# Editing an antibody Fv against a cyanovirin-N domain

The target was a cyanovirin-N domain-containing protein from Mycosphaerellales, possibly a single domain of it: MAGNFHGSSRNVYLDGRSTLVAECADVNGHHHRTAIDLNDCLTNTNGSLHWARGGNFAASARHIQLFDNGNGLEAELGDGRGGWKHNRINLNERISNDNGRLVML

The starting Fv, numbered sequentially along its heavy and light chains, was: VH: QVQLQQPGAELVKPGASVRLSCKASGYTSPNYDIYWVRQRPGQGLQSIGGIEVDNGLTNFNERFKTKATLTVDKSSSIAYLQLNSLTSEDSAVYYCTRDDIDSPVLIFDYWGQGTLVTVSA VL: DIQMTQTTSSLSASLGDRVTISCRASQDILDYFNWYQQKPDGTVKLLIYYTSRLQSGVSSRFSGSGSGTDYSLTIKNLEQEDIATYFCQQHQDFPLTFGGGTKLEIK

All structures and binding outcomes here were computed predictions, not measurements.

## Trial 1

Once heavy Tyr35Arg/Leu106Ile was introduced, the predicted interaction weakened sharply. Heavy Tyr35 in CDR-H1 had grazed target Arg62, and heavy Leu106 in CDR-H3 had packed against target His63. The variant could not be placed reliably on the target. A positive charge near Arg62 could have been responsible, as could isoleucine's branching close to the backbone. The starting design remained the current lead.

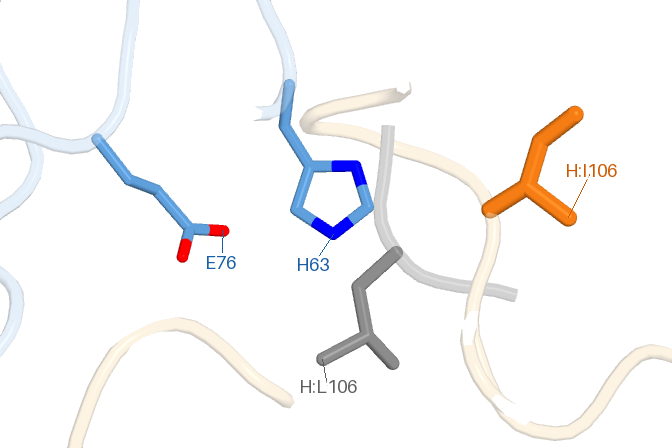
Heavy Leu106Ile overlaid on the earlier pose near target His63 and Glu76, with the old side chain gray, the new one orange and target residues blue. These views use one predicted model apiece and draw its polar contacts as dashes; the text counts only contacts that most of the models share.

## Trial 2

Next came light Tyr32Leu/Phe94Tyr, and predicted binding improved. In CDR-L3, light Phe94 had only brushed target Arg62, whereas tyrosine hydrogen-bonded to target Arg62 and Glu76 and packed on Glu76. In CDR-L1, light Leu32 kept the old tyrosine's packing on target His86 but gave up its hydrogen bond and packing with target Glu74.

Elsewhere, heavy Val105 settled against target Gln65 and light Leu30 against target Arg88, while light His91 and Gln92 lost their backbone hydrogen bonds to target His86. The new hydroxyl, able to partner both an acid and a base, plausibly helped, though neither edit was tested alone. The pair became part of the current lead.

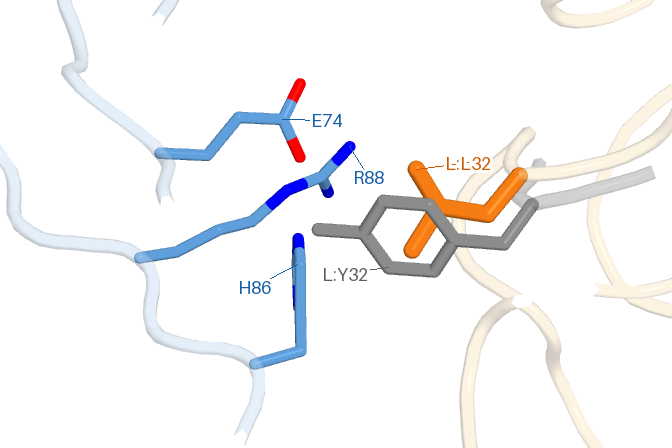
Light Tyr32Leu with target Glu74, His86 and Arg88.

## Trial 3

Light Tyr50Gly seemed, in the prediction, to hurt binding badly. This CDR-L2 tyrosine had hydrogen-bonded to Glu74 and Arg88 on the target's strands and packed against Glu74. Glycine offered neither ring nor hydroxyl, and no dependable pose emerged. As a lone edit, it suggested that the tyrosine was an anchor, although added loop flexibility may also have mattered. The tyrosine stayed.

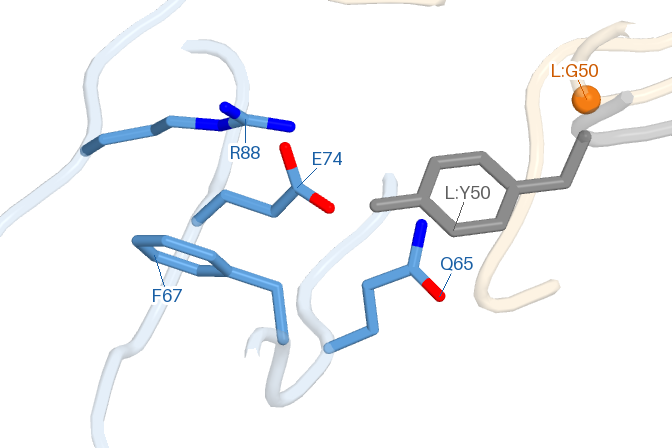
Light Tyr50Gly with target Gln65, Phe67, Glu74 and Arg88.

## Trial 4

Carrying heavy Leu106Pro/light Tyr50Asn, the modelled complex appeared far less stable than the current lead. Its binding geometry was uncertain. Asparagine can hydrogen-bond but was probably too short to reach target Glu74 and Arg88 as tyrosine had. Proline replaced the leucine lying against target His63 and constrained the backbone. Either could have caused the loss, and both were discarded.

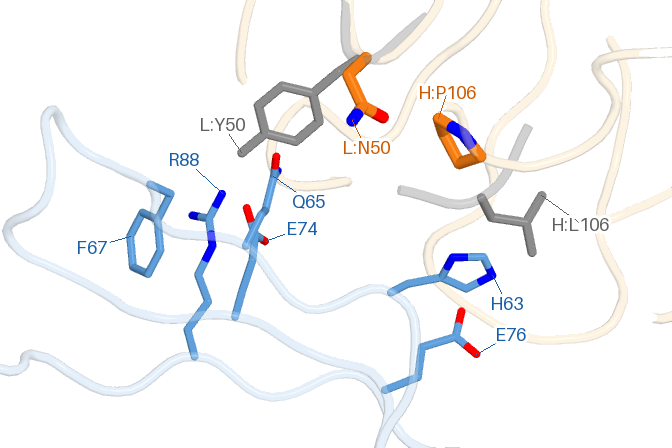
Light Tyr50Asn and heavy Leu106Pro overlaid on the earlier pose near target His63, Gln65, Glu74 and Arg88.

## Trial 5

With heavy Asp33Gln in place, the predicted interaction weakened. The CDR-H1 aspartate had formed a salt bridge with target Arg62, which the neutral glutamine reduced to a hydrogen bond. Heavy Glu52 also lost its hydrogen bond to target Trp84, and heavy Val105 its packing on target Gln65. Arg62 apparently preferred a charged partner, and the edit was dropped.

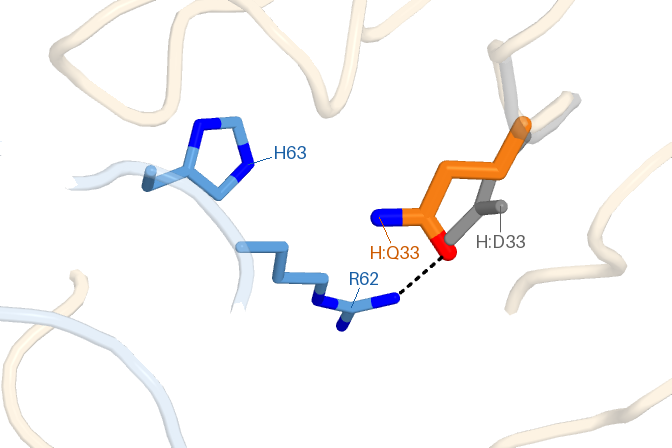
Heavy Asp33Gln with target Arg62 and His63.

## Trial 6

For heavy Pro104Leu/light Arg53Ser, predicted binding worsened greatly. Both original residues had met target Gln65, the CDR-H3 proline by packing and the CDR-L2 arginine by a hydrogen bond. No trustworthy complex was obtained. Leucine may have loosened a loop shaped by proline, and serine probably lacked arginine's reach, but the effects could not be separated. Neither edit was kept.

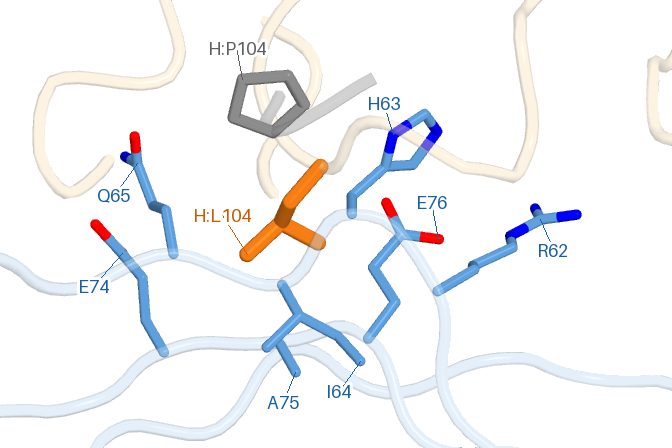
Heavy Pro104Leu overlaid on the earlier pose near target His63, Ile64, Gln65 and Glu74.

## Trial 7

Heavy Asp102Trp/Leu106Ile looked very damaging to predicted binding. Heavy Asp102 in CDR-H3 had made a salt bridge with Arg17 in a target loop, which a bulky, neutral tryptophan could not reproduce. The leucine against target His63 changed too, and the Fv found no convincing position. Isoleucine had now featured in two large losses, though never alone. The current lead stood.

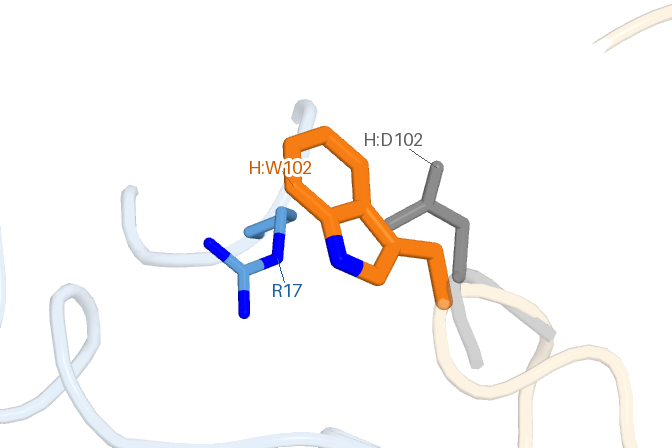
Heavy Asp102Trp with target Arg17.

## Trial 8

Bearing heavy Asp100Ser/light Tyr94Arg, the complex was predicted to be much less stable than the current lead. Heavy Asp100 had made only glancing contact with target His63, while light Tyr94 had linked target Arg62 and Glu76. The pose became unreliable. Arginine might suit Glu76, but it would also bring positive charge toward Arg62, and losing the aspartate could have disturbed CDR-H3. Both edits were set aside.

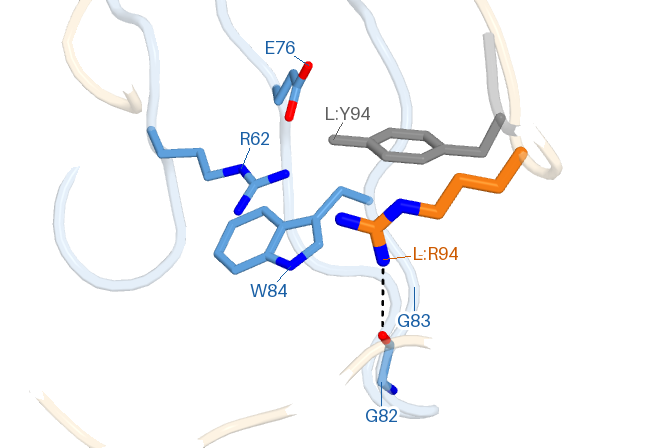
Light Tyr94Arg with target Arg62, Glu76 and Trp84.

## Trial 9

Once heavy Leu106Thr was introduced, the computed interaction weakened severely. Leucine's packing on target His63 had looked modest, yet changing this residue alone left the docking unresolved. Threonine is shorter, more polar and branched next to the backbone, so it probably could not fill the same space or support the same loop shape. Leucine was retained.

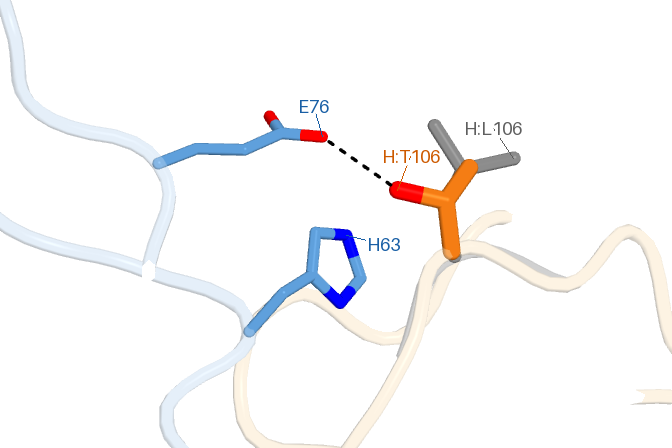
Heavy Leu106Thr with target His63 and Glu76.

## Trial 10

The next edit was heavy Ile101Pro, and predicted binding improved. Like isoleucine, proline packed on target Arg62 and made a backbone-to-backbone hydrogen bond with target His63. Nearby, heavy Ser103 gained a further hydrogen bond to His63. With the edited residue's own contacts unchanged, one reasonable inference was that proline steadied CDR-H3 in a shape that fitted this target loop. The variant became the current lead.

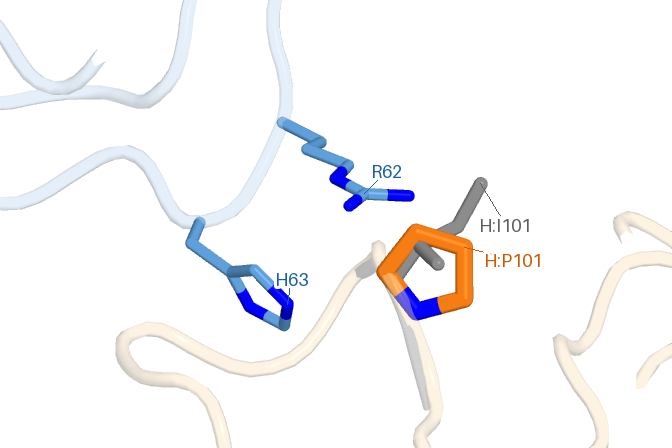
Heavy Ile101Pro with target Arg62 and His63.

## Trial 11

Heavy Leu57Val/light Tyr94Thr seemed to cost a great deal of predicted binding. Heavy Leu57 in CDR-H2 had just skimmed target Gly82, whereas light Tyr94 had been well engaged with target Arg62 and Glu76. No credible arrangement was found. Threonine kept a hydroxyl but lacked the ring that held it out toward those partners, making it the likelier, though unproven, cause. Neither edit went forward.

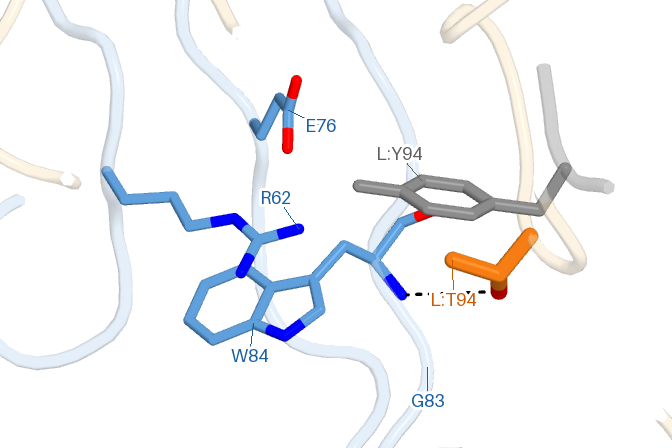
Light Tyr94Thr with target Arg62, Glu76 and Trp84.

## Trial 12

Carrying light Tyr94Lys, the modelled complex appeared less stable than the current lead. Tyrosine's hydrogen bonds to target Arg62 and Glu76 and its packing on Glu76 disappeared, and the lysine sat close to the like-charged Arg62. Heavy Glu52 also stopped packing on target Trp84. The nearby target acid evidently did not make this a good site for a cation, and tyrosine stayed.

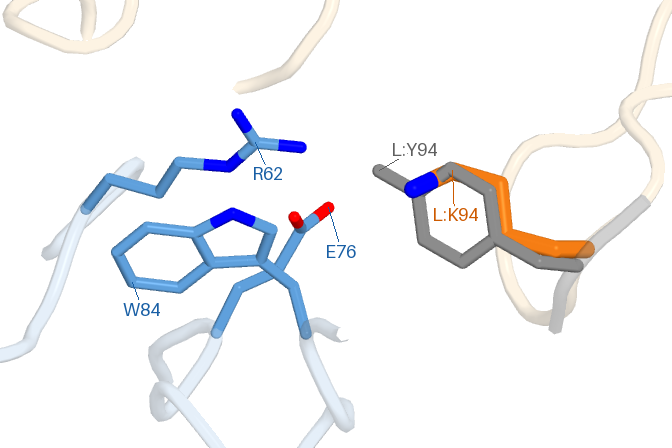
Light Tyr94Lys with target Arg62, Glu76 and Trp84.

## Trial 13

With heavy Leu106Ala, the predicted interaction weakened drastically. Alanine removed most of the side chain that had rested on target His63, and the Fv could no longer be positioned with confidence. Since alanine is neither polar nor branched, those features alone seemed unlikely to explain the position's sensitivity. Leucine's size and shape probably mattered, and the current lead was unchanged.

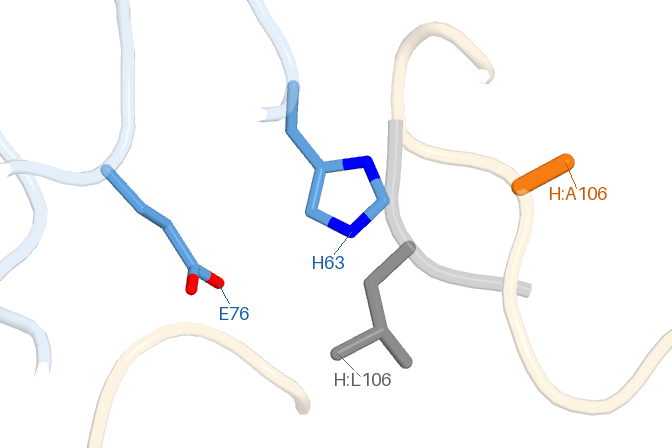
Heavy Leu106Ala overlaid on the earlier pose near target His63 and Glu76.

## Trial 14

For heavy Asp33Glu/light Gln92Lys, predicted binding improved. Glutamate preserved the salt bridge to target Arg62 with a longer side chain, while light Lys92, like the glutamine before it, scarcely met target His86. Heavy Leu57 gained packing on target Arg81, and heavy Ser103 lost its extra hydrogen bond to target His63. These contacts did not clearly explain the gain or assign it to either edit. Both were carried into the current lead.

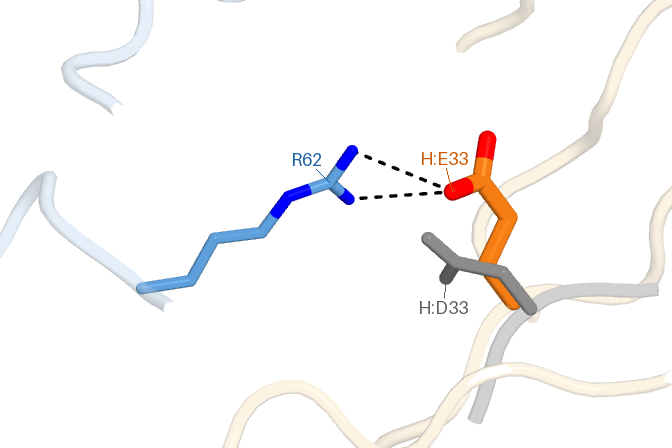
Heavy Asp33Glu with target Arg62.

## Trial 15

Heavy Thr58Asn/Asp99Leu appeared to harm predicted binding heavily. Heavy Thr58 in CDR-H2 had lain at the fringe of target Arg81 and Gly82, while heavy Asp99 in CDR-H3 had hydrogen-bonded to target His63. The variant had no well-defined pose. Leucine's side chain cannot make such a bond, which made it the more obvious suspect, although asparagine could not be cleared. Both edits were dropped.

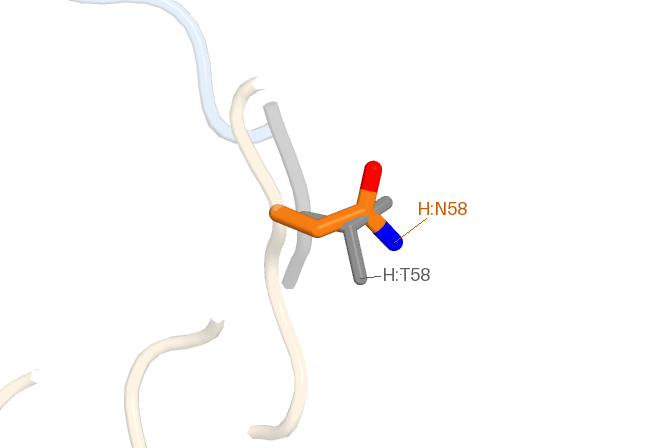
Heavy Thr58Asn overlaid on the earlier pose, with no target residue near enough to be drawn.

## Trial 16

Bearing heavy Asp100Glu/Leu106Phe, the computed complex appeared far less stable than the current lead. Heavy Glu100 remained marginal to target His63, and heavy Phe106 packed on it as leucine had. Heavy Glu52 and Asp99 gained salt bridges to target Arg62, and heavy Pro104 a backbone hydrogen bond to target Gln65.

However, heavy Glu52 lost both its hydrogen bond and its packing with target Trp84, and heavy Leu57 came away from target Arg81. The larger side chains may have shifted the fit at the expense of CDR-H2. The new salt bridges did not compensate, and neither edit was kept.

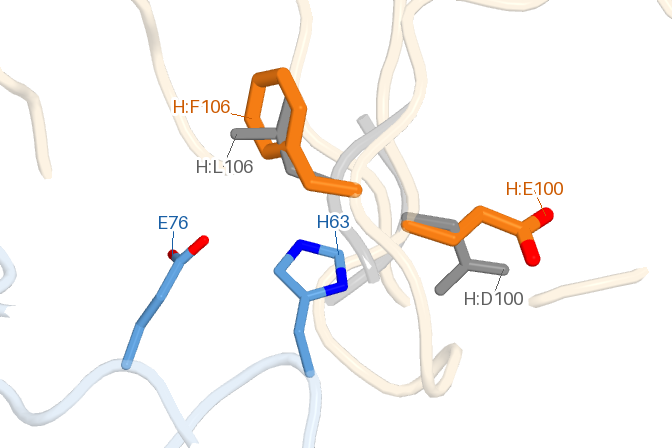
Heavy Leu106Phe and Asp100Glu with target His63 and Glu76.

## Trial 17

Once heavy Pro101Gln/Val105Gln was introduced, the predicted interaction weakened steeply. Both glutamines preserved their predecessors' contacts with target Arg62, His63 and Gln65, and heavy Gln105 added a hydrogen bond to Gln65. Meanwhile, light Tyr50 lost a hydrogen bond it had by then formed to that same residue, along with its packing on target Glu74, and heavy Leu57 left target Arg81. Heavy Gln105 may have competed with the tyrosine, or removing proline may have relaxed the loop. The current lead was retained.

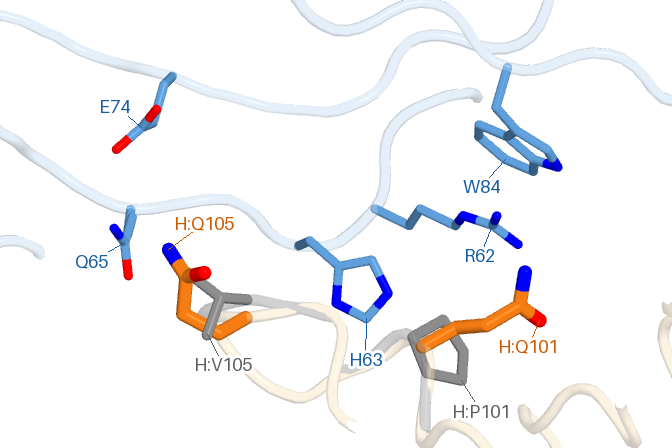
Heavy Val105Gln and Pro101Gln with target Arg62, His63, Gln65 and Glu74.

## The final design and what the target favored

The best design came from trial 14 and combined heavy Asp33Glu/Ile101Pro with light Tyr32Leu/Gln92Lys/Phe94Tyr. It had a confidently modelled interface and was predicted to bind far better than the starting Fv.

Its sequence was: VH: QVQLQQPGAELVKPGASVRLSCKASGYTSPNYEIYWVRQRPGQGLQSIGGIEVDNGLTNFNERFKTKATLTVDKSSSIAYLQLNSLTSEDSAVYYCTRDDPDSPVLIFDYWGQGTLVTVSA VL: DIQMTQTTSSLSASLGDRVTISCRASQDILDLFNWYQQKPDGTVKLLIYYTSRLQSGVSSRFSGSGSGTDYSLTIKNLEQEDIATYFCQQHKDYPLTFGGGTKLEIK

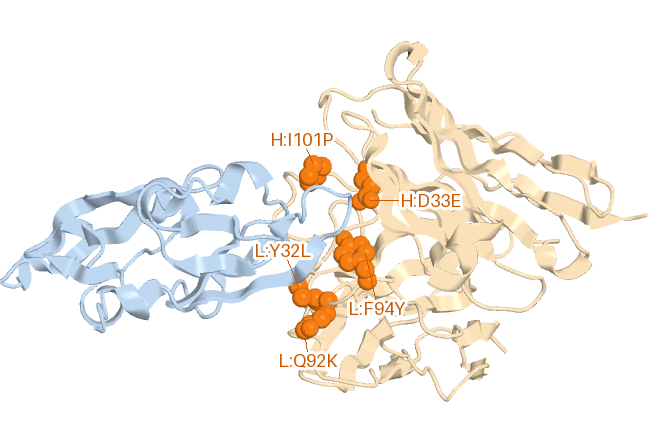
The whole final complex, with the target pale blue, the binder pale orange and side chains that differ from the start as orange spheres.

The predictions favored a CDR-H3 fitted closely to target Arg62, His63 and Gln65, with proline at heavy 101 and leucine at heavy 106. The same loop supplied backbone hydrogen bonds to His63, packing from heavy Pro104 and Val105, and acids at heavy 99 and 102 for target His63 and Arg17, although those side chains were changed only in paired edits. Target Arg62 was best served by an acid at heavy 33.

On the target's strands, the predictions favored tyrosines, with light 50 reaching Gln65, Glu74 and Arg88, and light 94 linking Glu76 to Arg62 while packing on Trp84. Leucine at light 32 sufficed against target His86, and heavy Glu52 and Leu57 held the edge at target Trp84 and Arg81.

The changes to avoid were shrinking either tyrosine, putting positive charge at light 94, neutralizing heavy 33 and replacing heavy Leu106. Extra polar contacts did not improve predicted binding when they came with lost packing at the edge of the site.